The surface this binder covers belongs to a Bacillus protein containing a molybdopterin-guanine dinucleotide biosynthesis protein B (MobB) domain. It offers two strands with backbone available for pairing, and greasy side chains on and around them.

The target sequence: MAVGHHPFILQIIGYKNSGKTTMMEKLAAAADKKGWSVGCLKHHGHGGEPDAAKNDSERFSKAGAAVSGVEGEGRLLLSIKKVKWTLEEILDLYVYLNVDCLFIEGYKQAKYKKVVILKSEEDVELLQNAEQVIAVIYRDEKLRGVSFGVPAFHADDPLAVPYLINCMEEENFA

The starting binder, a 66-residue minibinder: DDDLRRFLRRLFRELAAALDDDDAADALRRVLDDFADDAASSGGRYNIVIVIDVGDDRFTFSFIRR

This is the structural model for those sequences.
């Protein structure tokens, strides 16, 4: 197998309002700046809120359209319903599209390398069942200096994103 | 741009196979063709956001290219 045929995959794990989306946006921007093609995957559980600027596409989907799209100014919002896909099939799409890296928000049960975001001390329980954690991001100052067995960064630390990007760049991050 | 159109043809092929519905595939082709035409005037940067409902789950994924 040739090294580099796999996208660099990183999951971002955390409870609601922990800053997962913000971290994913920062990572995507940093990877894009390095010239990498970037995929981002967000899994919404039943009842999750969609993004704000989605009215026309969601209205068409609610009316029963299987495929609808809204485009303009270099942006395409595409809605597809009733497609049976597994996580593996979605990941194969990113491989076929030759993305260099893939950031996955959520999917707690998947076993890819992850960064875990801890908003408060109570969130530390996320680490009990997490596999392949490579870093912790914390927001609660009470967690400063706590050892998690992996590097830990405050959410505002400008070195967190560069560290994660560097981990993804190394060949044994697969 | 040729790179964008090549990417969109690959995207179409993979999504159409997953849809397994000729009418849905035709709709997808039209949306992607319209986007390719509009994006040609946007200076080459694009963001494609795809929302897919699979059973009770909803997936949002995006592709960003400089």
């Amino acid at each position: 197998m040739a090294v580099g045929h796999h996208p660099f995959i990183l999951q971002i794990i955390g409870y609601k309002n922990s800053g997962k989306t913000t971290m994913m946006e920062k990572l995507a921007a940093a990877a894009d700046k390095k010239g990498w093609s970037v995929g981002c995957l967000k899994h919404h559980g039943h009842g999750g809120e969609p993004d704000a600027a989605k009215n026309d596409s969601e209205r068409f989907s609610k009316a029963g359209a299987a495929v609808s799209g809204v485009e303009g100014e270099g942006r395409l919002l595409l809605s597809i319903k009733k497609v049976k896909w597994t996580l593996e099939e979605i990941l194969d799409l990113y491989v076929y599209l030759n993305v260099d890296c893939l950031f996955i928000e959520g999917y707690k049960q998947a076993k890819y390398k992850k960064v875990v975001i801890l908003k408060s001390e109570e969130d530390v329980e996320l680490l009990q069942n997490a596999e392949q954690v490579i870093a912790v991001i914390y927001r609660d100052e009470k967690l400063r200096g706590v050892s998690f067995g992996v590097p830990a960064f405050h959410a505002d630390d400008p070195l967190a994103v560069p560290y994660l990007i560097n981990c993804m760049e190394e060949e044994n991050f697969a | 741009d040729d790179d964008l159109r090549r990417f969109l043809r690959r995207l179409f092929r993979e999504l159409a196979a997953a849809l397994d519905d000729d009418d849905a595939a035709d709709a997808l082709r039209r949306v992607l063709d319209d986007f390719a035409d509009d994006a040609a005037s946007s200076g080459g940067r694009y963001n494609i956001v795809i929302v897919i409902d699979v059973g009770d789950d909803r997936f949002t994924f995006s592709f960003i290219r400089r």

The binder has two helices and two strands. Its first strand pairs with the target from Gly74 to Lys82, and its second from Val38 to His44. Its first helix rests against the target's Trp85, Leu93 and Leu97, and its second lies over Val67, Gly69 and Leu76.

All structures and binding effects here come from computation, and none is an experimental finding. Each variant is compared with the template, the best design so far. Swapped residues are always the binder's, and the residues they touch are the target's.

## Variant 1: A24L

Ala24, in the second helix, only grazes the target's Ala66 and Val67. Here is the call for A24L: predicted binding is down. The variant has no reliable pose. Leucine may need more room than this spot offers.

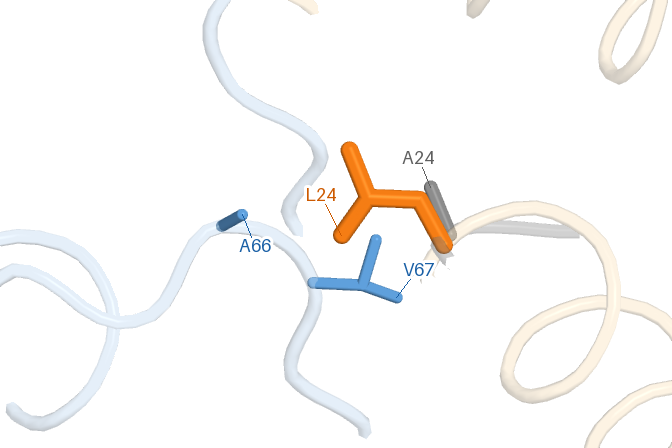
A24L is shown near Ala66 and Val67, with the old side chain gray, the new one orange and target residues blue. The close-ups each come from a single predicted structure, whose polar contacts are dashed; some don't hold up in repeat predictions, and the text doesn't count them.

## Variant 2: V31I+I50V+F61L

Val31, in the second helix, rests on Gly69. On the strands, Ile50 touches Leu78, and Phe61 touches Leu41 and Tyr94. With these swaps included, the binder is expected to outbind the template by far, and this becomes the new template.

Ile31 adds contacts with Ser68 and Leu78, Val50 with Ile80, and Leu61 with Ile90, although the binder's Arg58 loses its salt bridge to the target's Glu58. All three stay hydrophobic, so better-matched shapes probably explain the gain, but none can take individual credit.

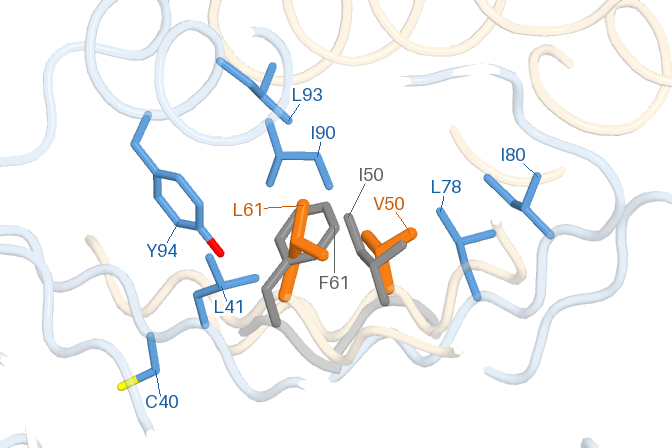
F61L and I50V are shown with Leu41, Leu78, Ile80, Ile90 and Tyr94.

## Variant 3: S62P+I64L+R66Y

On the second strand, Ser62 pairs with Cys40, while Ile64 pairs with Val38 and touches Asp32. Arg66, at the tail, brushes Asp32. The combination appears severely detrimental to predicted binding, and no dependable pose emerges. Proline is the natural suspect, since it lacks the backbone NH used in strand pairing.

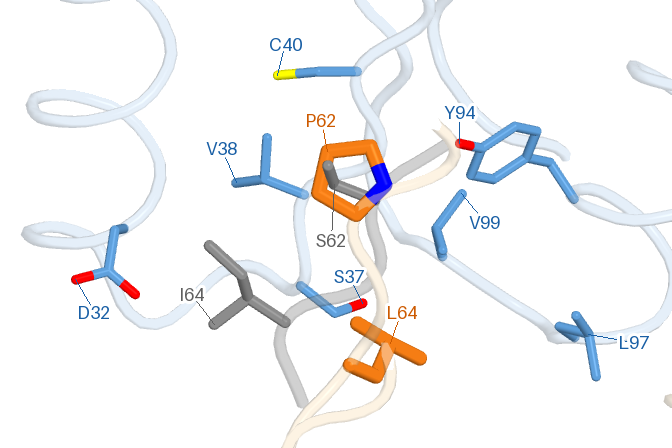
I64L and S62P are shown with Asp32, Val38 and Cys40.

## Variant 4: R13L+E14V+D21V

In the first helix, Arg13 skims Tyr96, and Glu14 lies against Leu93 and Tyr96. Asp21, in a loop, has no lasting contact. The call is that predicted binding is flat, so the template stays. The new residues keep the same contacts, suggesting that these charges contribute little overall.

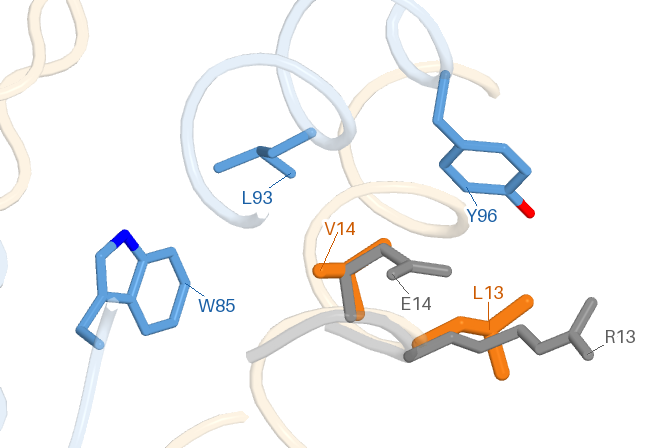
E14V and R13L are shown with Trp85, Leu93 and Tyr96.

## Variant 5: D57H

Asp57, in the turn between the strands, touches and hydrogen-bonds to His43. As long as D57H is included, the binder is predicted to underperform the template. His57 keeps both interactions, and the binder's Thr60 gains packing against His44, so the contacts do not explain the loss. A carboxylate may simply suit this turn or its histidine partner better.

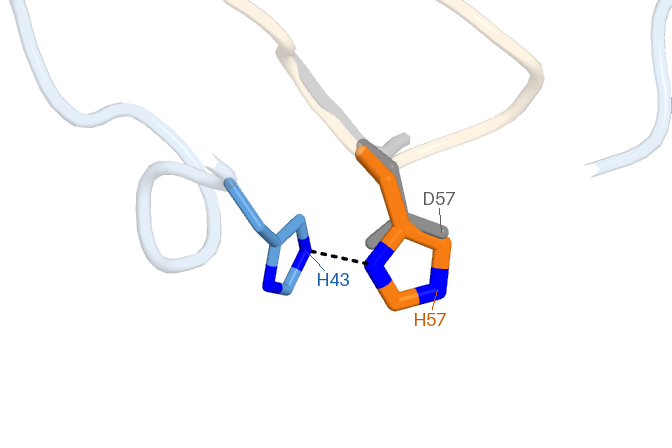
D57H is shown beside His43.

## Variant 6: F35A+R58N+L61F

Phe35, in the second helix, covers Glu71, Gly74, Arg75 and Leu76. Arg58 pairs with His44, and Leu61 sits among Leu41, Ile90 and Tyr94. These swaps appear highly detrimental to modelled binding, leaving the pose uncertain. Alanine removes a broad aromatic surface, a likely cost, though undoing F61L may also matter.

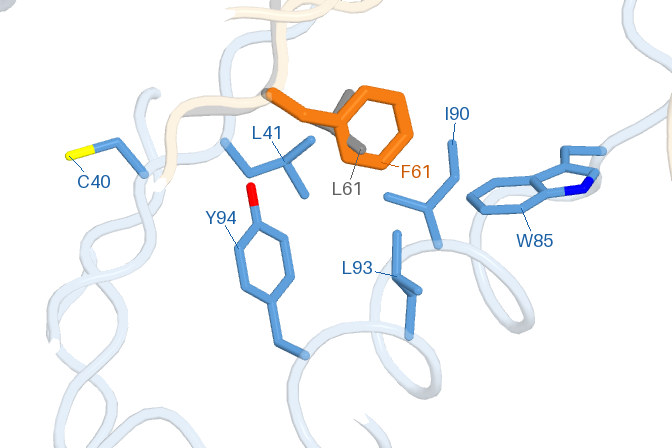
L61F is shown with Leu41, Ile90 and Tyr94.

## Variant 7: R13W+V49L+S62Y

Arg13 brushes Tyr96. Val49, on the first strand, pairs with Leu76 and Leu78 and touches Leu77, while Ser62 pairs with Cys40. Here the call is that computed binding is down.

Trp13 has no stable contact, Leu49 keeps valine's interactions, and Tyr62 adds packing on Cys40. Strand pairing survives, so the contacts offer no clear cause.

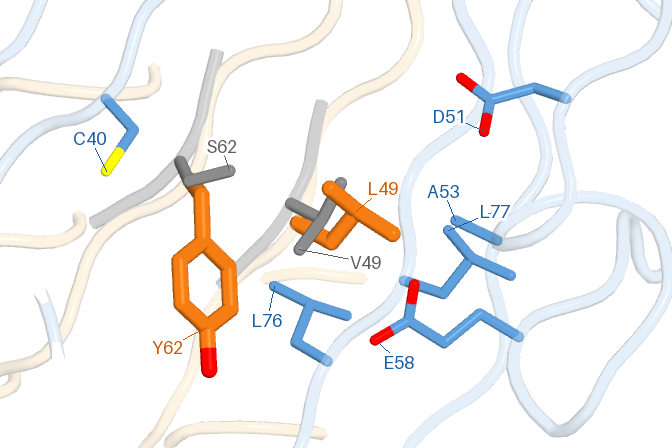
V49L and S62Y are shown with Cys40, Leu76 and Leu77.

## Variant 8: D38N+V50S+F59N

Asp38, in the second helix, sits against the like-charged Glu71. Val50 touches Leu78 and Ile80, and Phe59, on the second strand, touches His43 and Ile90. With this trio, the binder is expected to fall far below the template, and its placement is unresolved. Burying polar serine and asparagine probably costs more than easing the charge repulsion can repay.

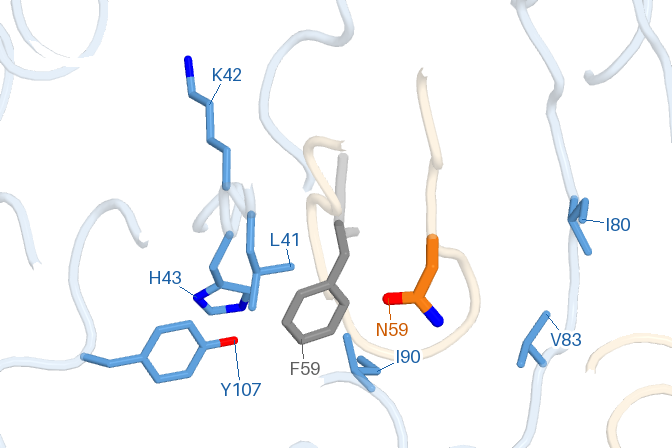
F59N is shown near His43 and Ile90, with the variant laid onto the earlier design's pose.

## Variant 9: A18K+L28H+L61Q

Ala18, in the first helix, rests on Trp85. Leu28, in the second, touches Val67 and Leu78, and Leu61 meets Leu41, Ile90 and Tyr94. The set appears very damaging to predicted binding, with no trustworthy pose. Each swap puts a polar or charged group against greasy side chains, which likely cannot replace the water it must shed.

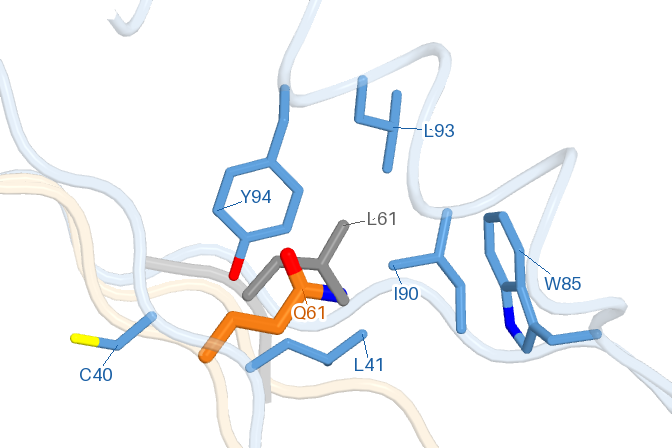
L61Q is shown with Leu41, Ile90 and Tyr94.

## Variant 10: D21E+I31T+I48V

Asp21 has no regular partner, Ile31 covers Ser68, Gly69 and Leu78, and Ile48, on the first strand, touches Leu76. The call: predicted binding is sharply down.

Glu21 remains free and Val48 still touches Leu76, but Thr31 loses isoleucine's packing and only grazes Glu71 and Leu76. That points to position 31, where threonine seems too small and polar.

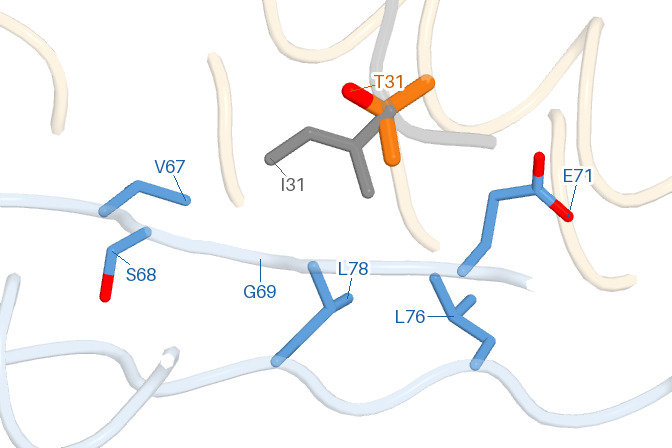
I31T is shown with Ser68, Gly69, Glu71, Leu76 and Leu78.

## Variant 11: N47S+D56S+F59I

Asn47, on the first strand, pairs with Gly74 and Leu76. Asp56, in the turn, has no lasting contact, and Phe59 touches His43 and Ile90. Carrying these swaps, the binder is predicted to trail the template badly, and it has no settled pose. Isoleucine is still hydrophobic, so position 59 may need a flat ring, though the serines could also be responsible.

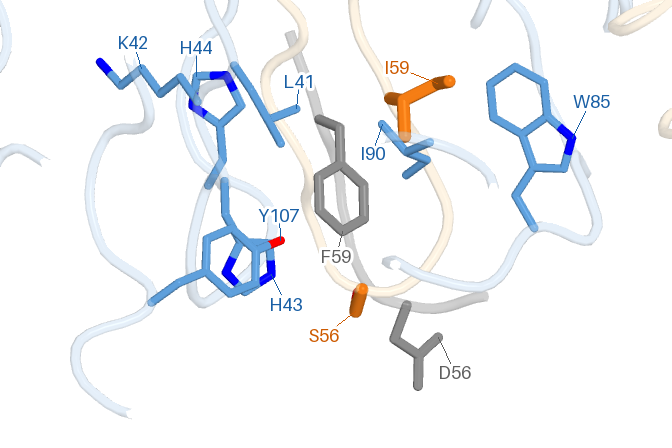
F59I and D56S are shown near His43, His44 and Ile90, with the variant laid onto the earlier design's pose.

## Variant 12: N47D+I48L+L61F

Asn47 pairs with Gly74 and Leu76, Ile48 touches Leu76, and Leu61 packs against Leu41, Ile90 and Tyr94. The combination appears strongly detrimental to computed binding, and the pose is unreliable. Aspartate and leucine both favor strands less than the residues they replace. Phe61 may fit poorly here too, but the starting binder accommodates it.

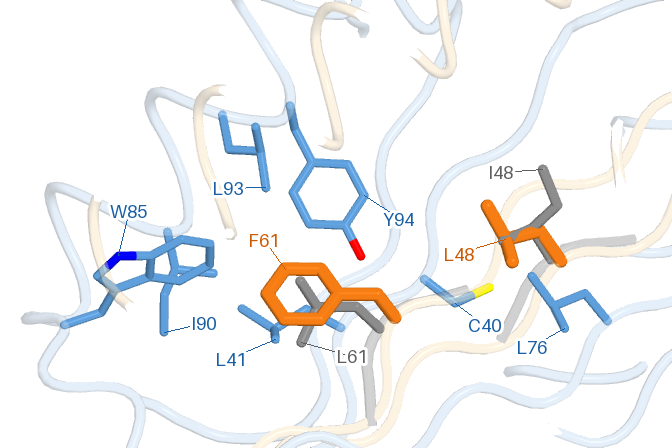
L61F and I48L are shown with Leu41, Leu76, Ile90 and Tyr94.

## Variant 13: F35Y

Phe35 lies across Glu71, Gly74, Arg75 and Leu76. Here is the call for F35Y: predicted binding is up, and this becomes the template.

Tyr35 keeps most of the packing and hydrogen-bonds to the backbone of Gly74. Elsewhere, the binder's Arg13 gains a hydrogen bond to Tyr96, while its Asn47 loses one to Gly74 and its Arg45 loses a salt bridge to Asp32. The likely benefit is a ring that both covers the surface and anchors to it through a hydroxyl.

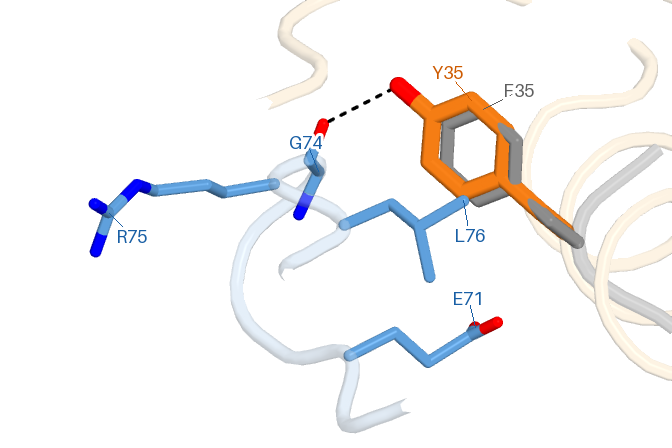
F35Y is shown with Glu71, Gly74, Arg75 and Leu76.

## Variant 14: E14F+D34N+V49W

Glu14 touches Leu93 and Tyr96, Asp34 in the second helix skims Glu71, and Val49 touches Leu77 while pairing with Leu76 and Leu78. With these included, the binder is expected to track the template closely, and the template stays.

Phe14 also reaches Trp85 and Asp92, and Asn34 still skims Glu71. Trp49 keeps the pairing but trades Leu77 for Arg75. These sites seem to have room for bulk without rewarding it.

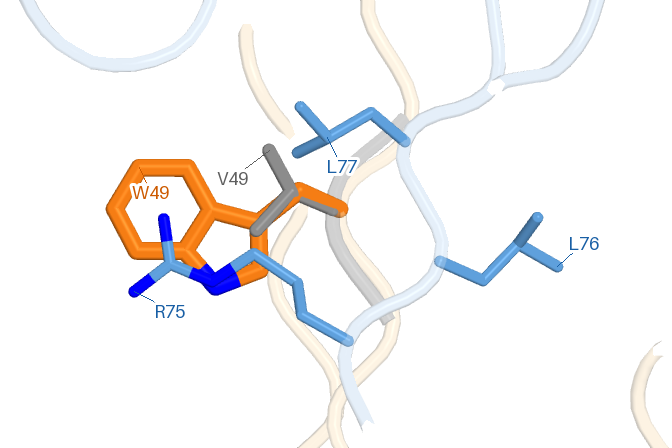
V49W is shown with Arg75, Leu76 and Leu77.

## Variant 15: L11I+D38N+L61G

Leu11, in the first helix, touches Leu97. Asp38 adjoins Glu71, and Leu61 meets Leu41, Ile90 and Tyr94. The swaps appear very harmful to modelled binding, and no convincing pose is found. Glycine probably leaves a cavity and loosens the strand.

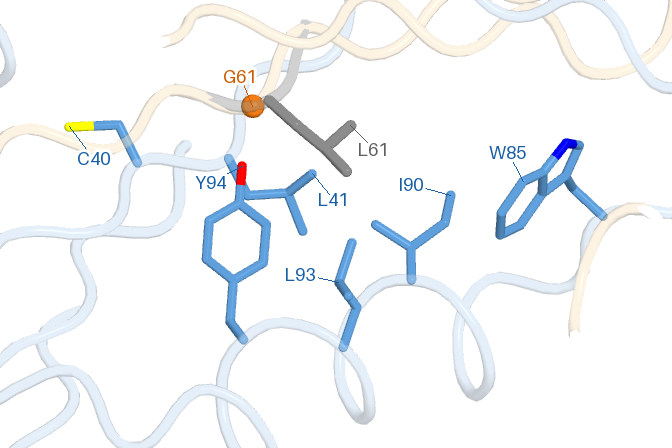
L61G is shown with Leu41, Ile90 and Tyr94.

## Variant 16: D38A+V54D+F59Y

Asp38 presses against Glu71, Val54 in the turn touches Val83 and Trp85, and Phe59 touches Leu41, His43 and Ile90. The call is that predicted binding is up, making this the template.

Ala38 barely reaches Glu71, Asp54 lies against Lys84, and Tyr59 retains His43 and Ile90. Removing a repulsion, placing an acid near a lysine and keeping the ring all make chemical sense, but their shares cannot be separated.

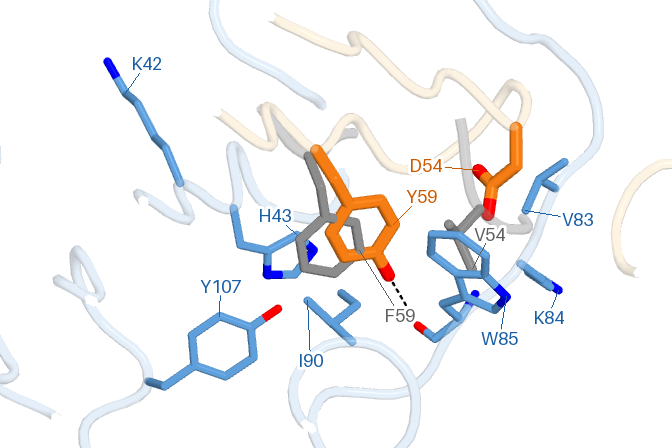
F59Y and V54D are shown with His43, Lys84, Trp85 and Ile90.

## Variant 17: N47V+I48Y+V49W

Along the first strand, Asn47 touches Arg75 and pairs with Leu76, Ile48 touches Leu76, and Val49 touches Leu77 and pairs with Leu76 and Leu78. With all three swaps, the binder is predicted to underperform the template greatly, and its pose is in doubt. Trp49 is tolerated in variant 14, so suspicion falls on crowding by Tyr48, the loss of Asn47, or the combination.

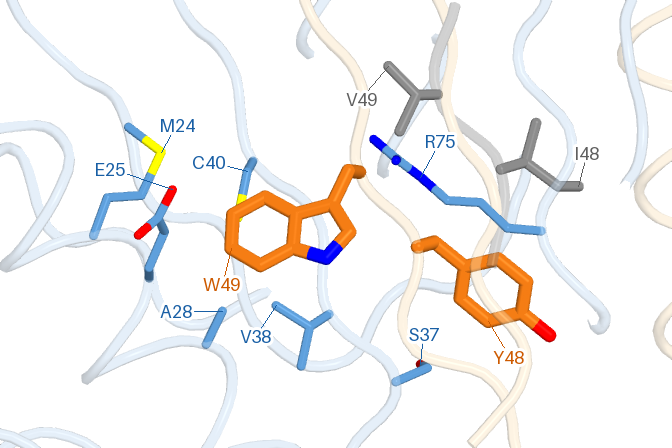
V49W and I48Y are shown near Val38, Cys40 and Arg75, with the variant laid onto the earlier design's pose.

## Variant 18: R10E+A24I+R65E

Arg10, in the first helix, touches Tyr96. Ala24 grazes Ala66 and Val67, and Arg65, ending the second strand, touches Ser37. The set appears markedly detrimental to predicted binding.

Glu10 keeps Tyr96 and Ile24 packs against Ala66 and Val67, but Glu65 lets go of Ser37. The binder's Leu19 also loses Val67, and its Arg66 loses a hydrogen bond to Asp32. As in variant 1, bulk at position 24 may wedge the binder away, and the charge reversals could add to the cost.

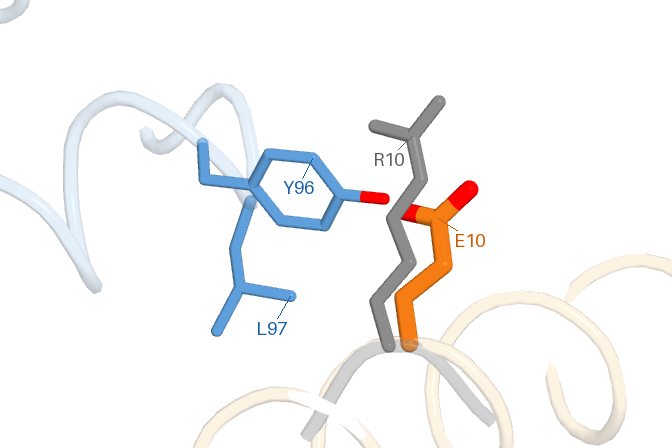
R10E is shown with Tyr96 and Leu97.

## What the target wants

The best design is variant 16, which carries V31I+F35Y+D38A+I50V+V54D+F59Y+F61L. It has a confidently modelled interface and is predicted to bind far better than the start.

Its sequence: DDDLRRFLRRLFRELAAALDDDDAADALRRILDDYADAAASSGGRYNIVVVIDDGDDRYTLSFIRR

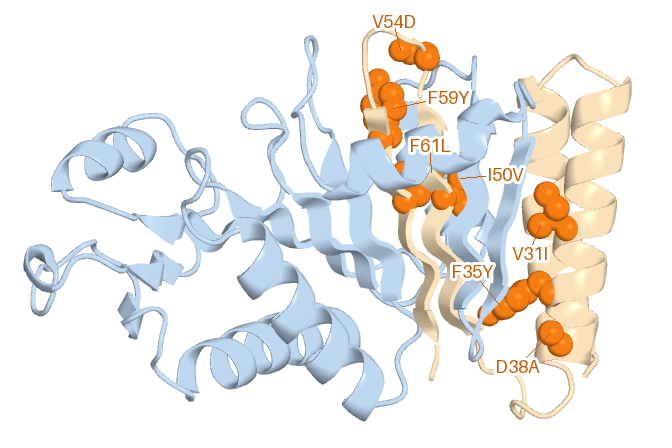
The final complex is shown with the target pale blue, the binder pale orange and side chains that differ from the start as orange spheres.

The predictions favor a binder that pairs with both target strands, through its positions 47 to 53 and 58 to 64, and packs well-fitted hydrophobic side chains around them. These include Ile31 and Val50 over the target's Leu78, and Leu61 among Leu41, Ile90 and Tyr94. The binder's first helix adds greasy contacts with Trp85 and Leu97.

They also favor aromatic rings at binder positions 35 and 59. Tyr35, bonded to the target's Gly74, is the only gain traced to a single swap. Aspartate is preferred to histidine at 57, and with less certainty the models support alanine at 38 near Glu71 and aspartate at 54 near Lys84. Position 14 accepts varied side chains.

The predictions argue against bulk at 24, proline in a pairing strand, and polar residues or glycine at the hydrophobic positions. Most of those warnings come from combined swaps, so they are firmer as a pattern than at any one site.